# Mutating an antibody Fv against an ArnR1-like winged helix protein

The target is an ArnR1-like winged helix-turn-helix domain-containing protein from Parvarchaeum.

Target sequence, possibly one domain of the protein: MGFADSKKSINKLFLRDKPFLLLRTINESTQPVYATLLSKKIDCSYAYIVKLIKIMNKMDLIDFEVRDRKKIINLTQKGKKIFKILYELEH

Starting Fv, numbered sequentially along each chain: VH: QVQLLESGAVLARPGTSVKISCKASGFTFTKNWFHWVKQRPGQGLEWIGGNLVNNGAAMYDPKFQGRVTITADTSTSTVFMELSSLRSEDTAVYYCARDTADGIDYWGQGTLVTVSS VL: DIQMTQSPSSLSASVGDRVTITCKASQDIYNLLSWYQQKPEKAPKSLIYYANNLADGVPSRFSGSGSGTDYTLTISSLQPEDFATYYCLQEDDNSYTFGGGTKVEIK

Predicted starting complex, target first:
Amino acid sequence: MGFADSKKSINKLFLRDKPFLLLRTINESTQPVYATLLSKKIDCSYAYIVKLIKIMNKMDLIDFEVRDRKKIINLTQKGKKIFKILYELEH
Amino acid sequence: QVQLLESGAVLARPGTSVKISCKASGFTFTKNWFHWVKQRPGQGLEWIGGNLVNNGAAMYDPKFQGRVTITADTSTSTVFMELSSLRSEDTAVYYCARDTADGIDYWGQGTLVTVSS
Amino acid sequence: DIQMTQSPSSLSASVGDRVTITCKASQDIYNLLSWYQQKPEKAPKSLIYYANNLADGVPSRFSGSGSGTDYTLTISSLQPEDFATYYCLQEDDNSYTFGGGTKVEIK
Repeated sequence: MGFADSKKSINKLFLRDKPFLLLRTINESTQPVYATLLSKKIDCSYAYIVKLIKIMNKMDLIDFEVRDRKKIINLTQKGKKIFKILYELEH
Repeated sequence: QVQLLESGAVLARPGTSVKISCKASGFTFTKNWFHWVKQRPGQGLEWIGGNLVNNGAAMYDPKFQGRVTITADTSTSTVFMELSSLRSEDTAVYYCARDTADGIDYWGQGTLVTVSS
Repeated sequence: DIQMTQSPSSLSASVGDRVTITCKASQDIYNLLSWYQQKPEKAPKSLIYYANNLADGVPSRFSGSGSGTDYTLTISSLQPEDFATYYCLQEDDNSYTFGGGTKVEIK
């Protein structure tokens, strides 16, 4: 899947509310974000969260750092920009 | 047309280090996790660790923590695994593998590392 | 760390037999489990991802099932090319663990 395909995939991805909620949860968190936190905060399965973060990383919406053998999930600059756009459309 | 081409077989002495490579082609190298998997002769598969090639984030099985370093070079689309303080039980085939949203989908052909005194 | 117990370690079967292989996790792994086939002196090949999704190009006689801690690979009608060793792999967000493998041999 190329970058042009990623732009088309972003449009389709955010037709569903769960991906937006994921970006919002990461953006609003004051604590390190792990996949388990996302699973608890968002009404969807842990497996879906794991798959979604892989997809969003591929689209350059999130990135990872590793601490104590765990992935911490962060928004990229692109992810922050997309979140801001989507948030403004919500209201 | 996805290909993971690993470096050639290595003969090494105990206590030394080995660095093997995995060259990727046929897909966009960045934004992929790559894994290294060990298989001793006649034995099962064992996960060593993996990395995200963009930023060098790496994770290791505790069994290998401290002896293994996994790195990448985006300019050559190559992932590396360096294993230090070699022992006889490190004699194995080492596979690299690509991880995607649908899990591991492609494997290299394997690199035989033989550790002998 | 998650432990994976794969059983049986080996089995003998005839062409046409239904074969089942199981993996049991030490804790819930939320269907983050995949299955691989490996023939002698070859790299592993992907069969199943996320417990029950067939990988591209894999024959429909292969299927995956299970949830929680218990997962199963089924070959509905064993073919000559299916004699191989099979591995499950647990894919947690932070770690990966293989089962011990199941060697499927001709009877």

Every structure and binding effect described here is a computational prediction, not a measurement.

## 1. VH p.Ala58Ser and VL p.Leu32Phe

Adding VH p.Ala58Ser and VL p.Leu32Phe to the starting design should make binding much weaker. Originally, VL Leu32 in CDR-L1 rests against Tyr46, Ala47 and Val50 on a target helix, while VH Ala58 in CDR-H2 only grazes target Val66.

The variant has no reliable bound structure, so its new contacts are unknown. A rigid phenyl ring may be too bulky for the hydrophobic patch that leucine fits, though the serine could also contribute. Neither mutation is kept.

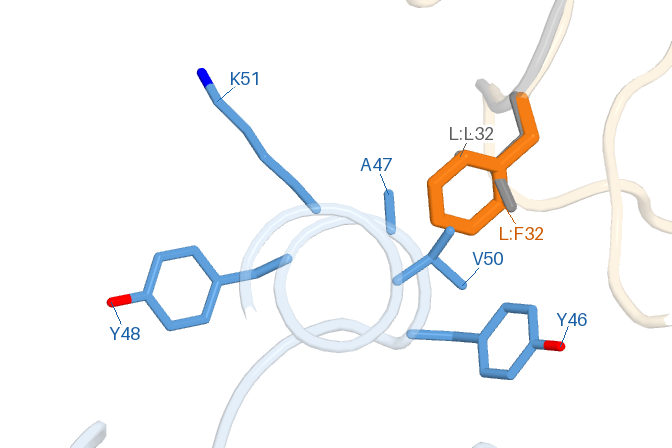
VL p.Leu32Phe is overlaid on the earlier pose near target Tyr46, Ala47 and Val50, with the old side chain gray, the new one orange and target residues blue. The close-ups each come from a single predicted structure, whose polar contacts are dashed; the description keeps to bonds found in a majority of the models.

## 2. VH p.Trp33Phe

When VH p.Trp33Phe is modeled, the complex is strongly destabilized relative to the starting design. VH Trp33 in CDR-H1 lies against Lys71 on a target strand, and with phenylalanine there the Fv finds no convincing placement.

This mutation stands alone, so aromatic character is evidently not enough. The broader indole probably covers the lysine's long aliphatic stem better, and may also support neighboring loops. Tryptophan stays.

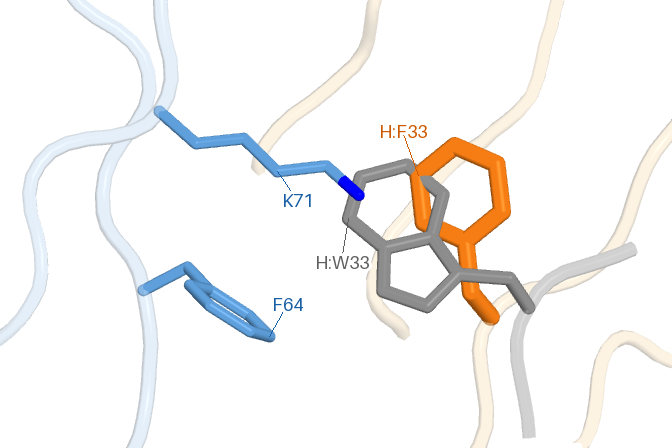
VH p.Trp33Phe is shown with target Phe64 and Lys71.

## 3. VH p.Ala57Lys and VL p.Tyr50Arg

Following VH p.Ala57Lys and VL p.Tyr50Arg, the binder is predicted to hold the target far less tightly than the starting design does. VH Ala57 in CDR-H2 brushes target Phe64 and Val66, and VL Tyr50 in CDR-L2 leans on target Lys51.

The bound arrangement becomes uncertain. Both mutations bring positive charge toward a lysine-rich surface, and the arginine replaces a ring that lay directly against a lysine. Repulsion is plausible, but the two effects cannot be separated. Both are dropped.

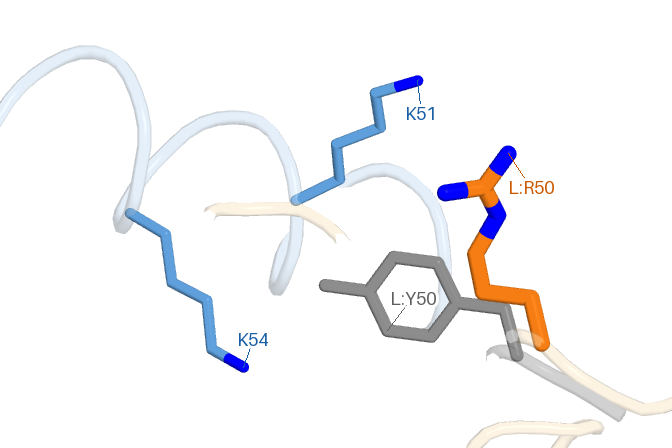
VL p.Tyr50Arg is shown with target Lys51 and Lys54.

## 4. VH p.Asn55Arg and VH p.Asp99Asn

Predicted affinity following VH p.Asn55Arg and VH p.Asp99Asn, with the starting design as reference, decreases sharply. VH Asn55 in CDR-H2 originally hydrogen-bonds to target Asp63 and the backbone of target Phe64. VH Asp99 in CDR-H3 forms a salt bridge with target Lys54.

No dependable pose emerges. Arginine may be too long to reproduce the close bonds of asparagine, and a neutral amide at VH 99 cannot form a salt bridge. Either could account for the loss, and neither is carried forward.

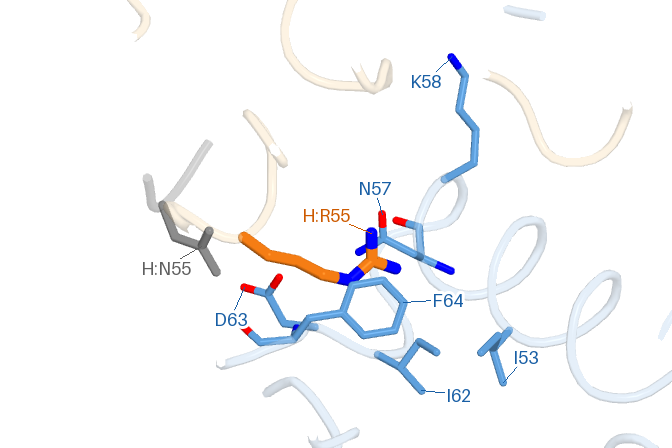
VH p.Asn55Arg is overlaid on the earlier pose near target Asn57, Asp63 and Phe64.

## 5. VH p.Lys31Arg

For the VH p.Lys31Arg variant, the computed result is a gain in binding over the starting design. VH Lys31 in CDR-H1 touches target Lys58 and Asp60 and forms a salt bridge with the latter. Arginine preserves all of this and also reaches target Asn57.

Nearby, the backbones of VH Thr28 and Thr30 gain hydrogen bonds to target Lys58, and VH Trp33 gains contact with target Phe64, although VH Asn32 loses its bond to that lysine. The broad guanidinium group seems to seat the loop better at the end of the target helix. This becomes the best design so far.

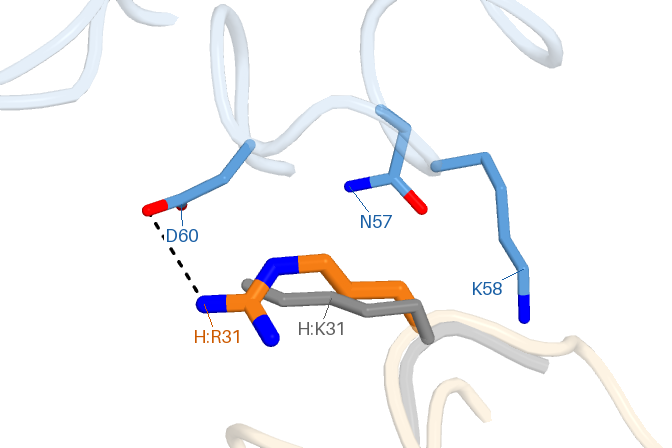
VH p.Lys31Arg is shown with target Asn57, Lys58 and Asp60.

## 6. VH p.Thr30Gln and VH p.Gly103Asp

Adding VH p.Thr30Gln and VH p.Gly103Asp to the best design so far should make binding weaker. The backbone of VH Thr30 bonds to target Lys58, and VH Gly103 in CDR-H3 just skims target Lys54. Neither replacement holds a lasting contact with the target.

VH Thr28 also loses its bond to target Lys58, and VH Arg31 leaves target Asn57. A backbone bond depends on loop shape, which either mutation might disturb. Both are discarded.

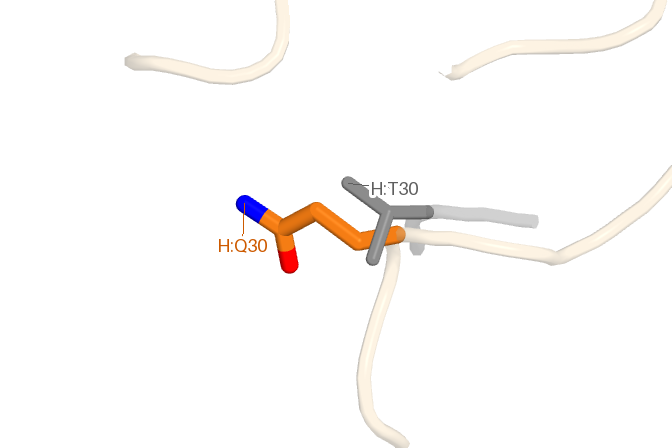
VH p.Thr30Gln is shown with no target residue near enough to draw.

## 7. VH p.Trp33Glu and VH p.Ala101Arg

When VH p.Trp33Glu and VH p.Ala101Arg are modeled, the complex is much less stable than with the best design so far. Glutamate forms a salt bridge with target Lys71, but gives up the tryptophan's packing against that residue and target Phe64. Arginine at VH 101 in CDR-H3 touches target Ile55, as alanine did.

Both CDR-H1 backbone bonds to target Lys58 disappear, as does the contact of VH Met59 with target Arg69. One ion pair probably cannot replace a large ring, and the arginine may be unwelcome among the target's lysines. Neither is kept.

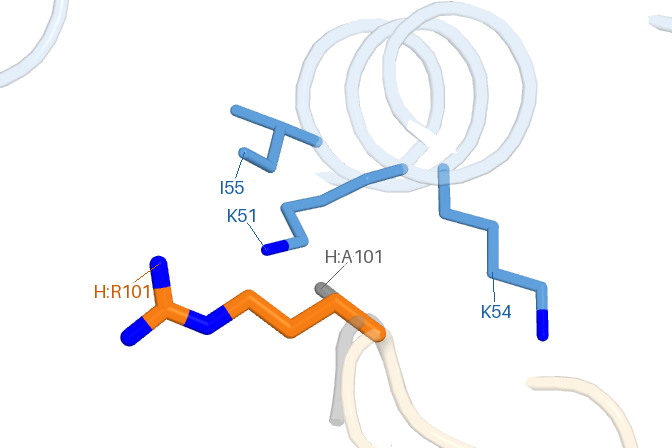
VH p.Ala101Arg is shown with target Lys51, Lys54 and Ile55.

## 8. VH p.Trp33Leu and VH p.Asn54Phe

Following VH p.Trp33Leu and VH p.Asn54Phe, the binder is expected to bind far less tightly than the best design so far. VH Trp33 spans target Phe64 and Lys71, whereas VH Asn54 in CDR-H2 has no persistent partner on the target.

The variant cannot be placed with confidence. Leucine is hydrophobic but smaller and not flat, so the result fits a need for the full indole, although the added phenylalanine may share responsibility. Both are set aside.

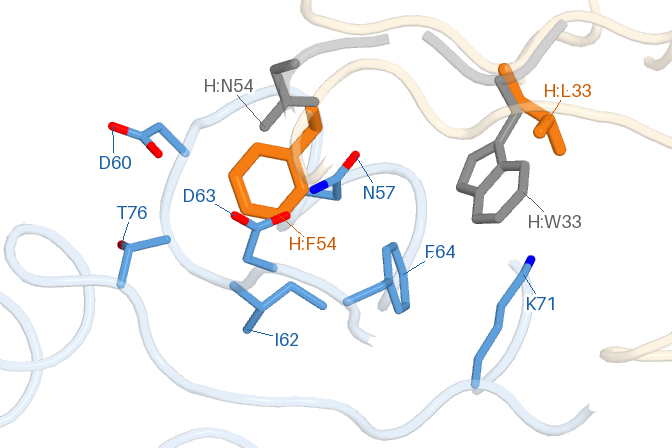
VH p.Trp33Leu and VH p.Asn54Phe are overlaid on the earlier pose near target Asn57, Asp63, Phe64 and Lys71.

## 9. VH p.Arg31Met

Predicted affinity following VH p.Arg31Met decreases relative to the best design so far. Methionine still touches target Lys58 and Asp60, but loses the salt bridge and the reach to target Asn57.

VH Asn32 regains its bond to target Lys58, while the backbone bonds from VH Thr28 and Thr30 vanish and VH Ala101 loses its packing on target Ile55. Length alone appears insufficient. Since arginine also outperforms lysine, both charge and head-group shape probably matter. Arginine stays.

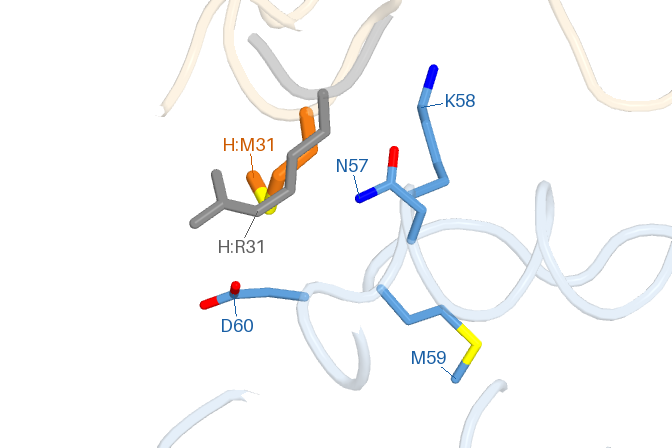
VH p.Arg31Met is shown with target Asn57, Lys58 and Asp60.

## 10. VH p.Asp99Glu and VL p.Leu32Phe

For the variant with VH p.Asp99Glu and VL p.Leu32Phe, the computed result is a large loss of binding relative to the best design so far. The mutations alter the salt bridge to target Lys54 and the packing against target Tyr46, Ala47 and Val50, respectively.

No trustworthy complex is obtained. Glutamate preserves the charge, and VL Phe32 has now accompanied this outcome twice, which casts suspicion on the ring without isolating it. The pair is dropped.

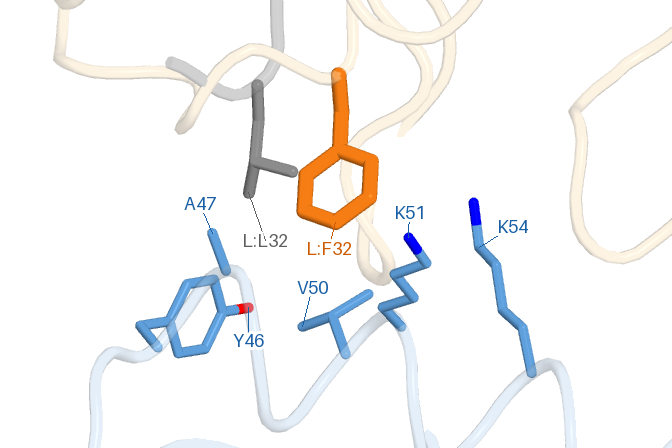
VL p.Leu32Phe is shown with target Tyr46, Ala47 and Val50.

## 11. VH p.Asp99Glu and VL p.Asp93Ala

Adding VH p.Asp99Glu and VL p.Asp93Ala to the best design so far should make binding tighter. Glutamate maintains the salt bridge to target Lys54. In CDR-L3, VL Ala93 keeps the backbone bond to target Lys71 but gives up the aspartate's salt bridge to it and its contact with target Ala35.

VL Tyr96 now hydrogen-bonds to target Lys71, perhaps using the freed space, and VH Asn55 packs against target Asp63. VH Thr100 loses a backbone bond to target Lys54, and VH Ala101 loosens from target Ile55.

Credit cannot be divided, but VH Glu99 is tolerated here, which further implicates VL Phe32 in the previous variant. Both mutations join the best design so far.

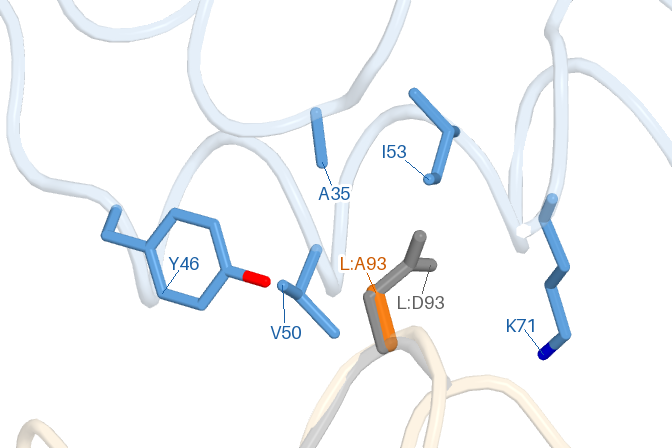
VL p.Asp93Ala is shown with target Ala35, Tyr46 and Lys71.

## 12. VH p.Asn55Glu and VH p.Ala58Val

When VH p.Asn55Glu and VH p.Ala58Val are modeled, the complex is greatly destabilized relative to the best design so far. Glutamate loses both of the asparagine's hydrogen bonds and sets a negative charge beside target Asp63. Valine, like alanine, scarcely meets target Val66.

VH Thr30 also loses its bond to target Lys58, and VH Arg31 its contact with target Asn57. Repulsion is a likely contributor, though the valine is not cleared. Variants with either charge at VH 55 have now fared badly, suggesting that the compact, neutral amide suits this strand. Neither mutation is kept.

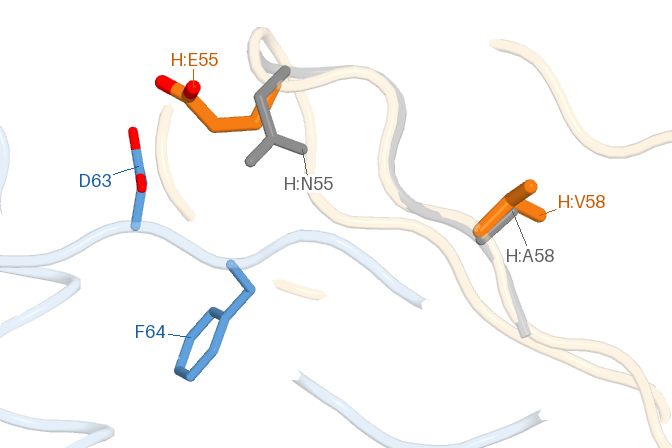
VH p.Asn55Glu and VH p.Ala58Val are shown with target Asp63 and Phe64.

## 13. VH p.Leu52Trp and VH p.Ala101Asp

Following VH p.Leu52Trp and VH p.Ala101Asp, the binder is predicted to bind far less tightly than the best design so far. Tryptophan in CDR-H2 keeps the leucine's contacts with target Asn57 and Phe64, and adds packing and a hydrogen bond with target Asp63. Alanine at VH 101 lightly touches target Lys51, Lys54 and Ile55, whereas aspartate presses on Lys54 without forming a salt bridge.

VL Tyr30 gains contact with target Ala47, but both CDR-H1 backbone bonds to target Lys58 are lost and VH Arg31 leaves target Asn57. The larger side chains may buy local contacts by displacing that loop. Both are discarded.

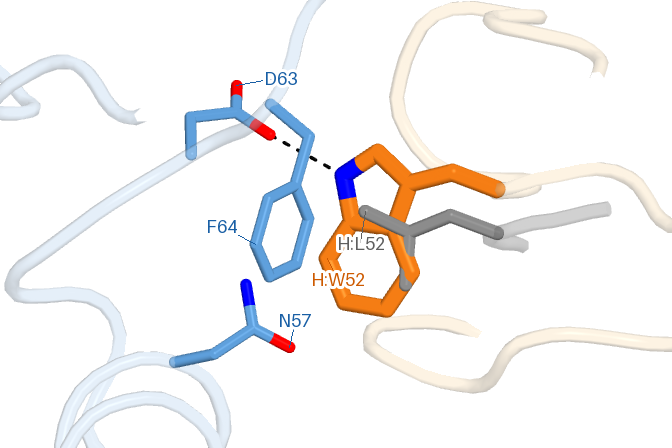
VH p.Leu52Trp is shown with target Asn57, Asp63 and Phe64.

## 14. VH p.Thr28Asp and VH p.Asp102Asn

Predicted affinity following VH p.Thr28Asp and VH p.Asp102Asn, with the best design so far as reference, increases. VH Asp28 keeps the backbone bond to target Lys58. VH Asn102 in CDR-H3 gives up the aspartate's salt bridge to target Lys51 and now only grazes it.

VH Asn32 recovers its bond to target Lys58 and VH Ala101 its packing on target Ile55, while VH Leu52 and Asn55 lose packing on target Asn57 and Asp63, respectively. Negative charge may be more useful near target Lys58, but the contacts do not clearly explain the gain. Both mutations are carried forward.

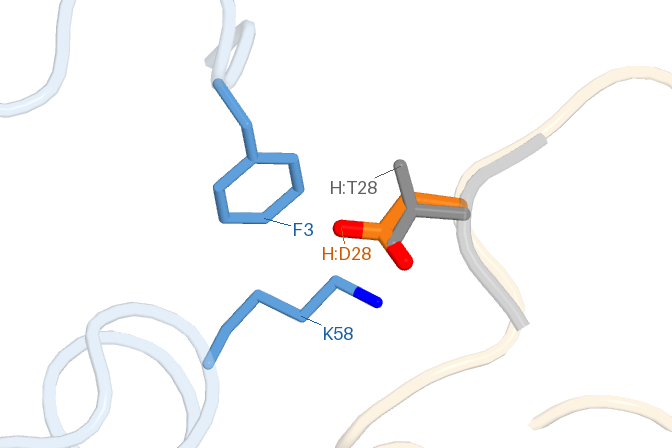
VH p.Thr28Asp is shown with target Phe3 and Lys58.

## 15. VH p.Asp28Val and VH p.Ala101Trp

For the variant with VH p.Asp28Val and VH p.Ala101Trp, the computed result is a large loss of binding relative to the best design so far. Valine retains the backbone bond to target Lys58 but removes the charge. Tryptophan extends the alanine's contact with target Ile55 to Lys51 and Lys58, while VL Tyr96 loses its bond to target Lys71.

Basic, acidic and aromatic replacements at VH 101 have all accompanied large losses. Limited room is a reasonable inference, although each came with a second mutation. Neither mutation is kept.

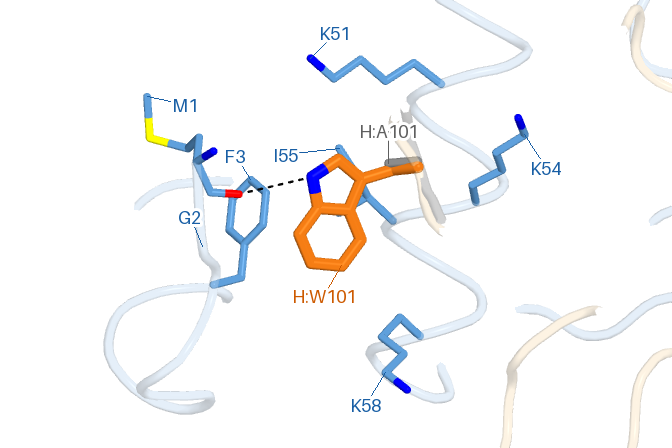
VH p.Ala101Trp is shown with target Lys51, Ile55 and Lys58.

## What the target wants from a binder

The best design overall is variant 14, carrying VH p.Thr28Asp, p.Lys31Arg, p.Asp99Glu and p.Asp102Asn with VL p.Asp93Ala. It has a confidently modeled interface and is predicted to bind far better than the starting design.

Final sequences: VH: QVQLLESGAVLARPGTSVKISCKASGFDFTRNWFHWVKQRPGQGLEWIGGNLVNNGAAMYDPKFQGRVTITADTSTSTVFMELSSLRSEDTAVYYCARETANGIDYWGQGTLVTVSS VL: DIQMTQSPSSLSASVGDRVTITCKASQDIYNLLSWYQQKPEKAPKSLIYYANNLADGVPSRFSGSGSGTDYTLTISSLQPEDFATYYCLQEDANSYTFGGGTKVEIK

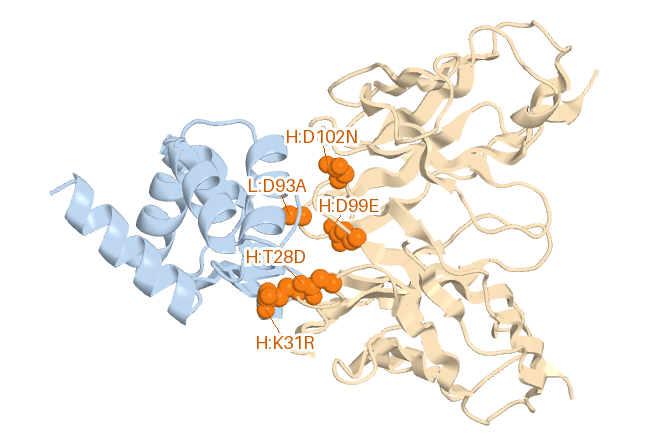
The final complex shows the target in pale blue and the binder in pale orange, with side chains that differ from the start as orange spheres.

Around target Lys58, the predictions favor a CDR-H1 loop that offers hydrogen bonds from VH Asn32 and the backbones of VH Asp28 and Thr30. Arginine is preferred at VH 31, where it packs against target Asn57, Lys58 and Asp60, ending with a bond to the Lys58 backbone instead of the earlier salt bridge.

Along the rest of that helix, they favor an acid at VH 99 for target Lys54, a small side chain at VH 101 for Ile55, tyrosine at VL 50 for Lys51, and leucine at VL 32 for Tyr46, Ala47 and Val50.

On the strands, they favor tryptophan at VH 33 across target Phe64 and Lys71, leucine at VH 52, and a neutral amide at VH 55 for target Asp63 and the Phe64 backbone. VH Met59 packs on target Val66, Arg69 and Lys71, while VL Ala93, Asn94 and Tyr96 hydrogen-bond to Lys71.

The predictions argue against replacing VH Trp33 or removing the charge at VH 31. Less firmly, because the evidence comes from paired mutations, they discourage charge at VH 55, extra bulk at VH 52, VH 101 or VL 32, and positive charge facing the target's lysines. Two salt bridges are given up in variants that improve, so the predictions appear to favor well-seated loops over pairing every charge.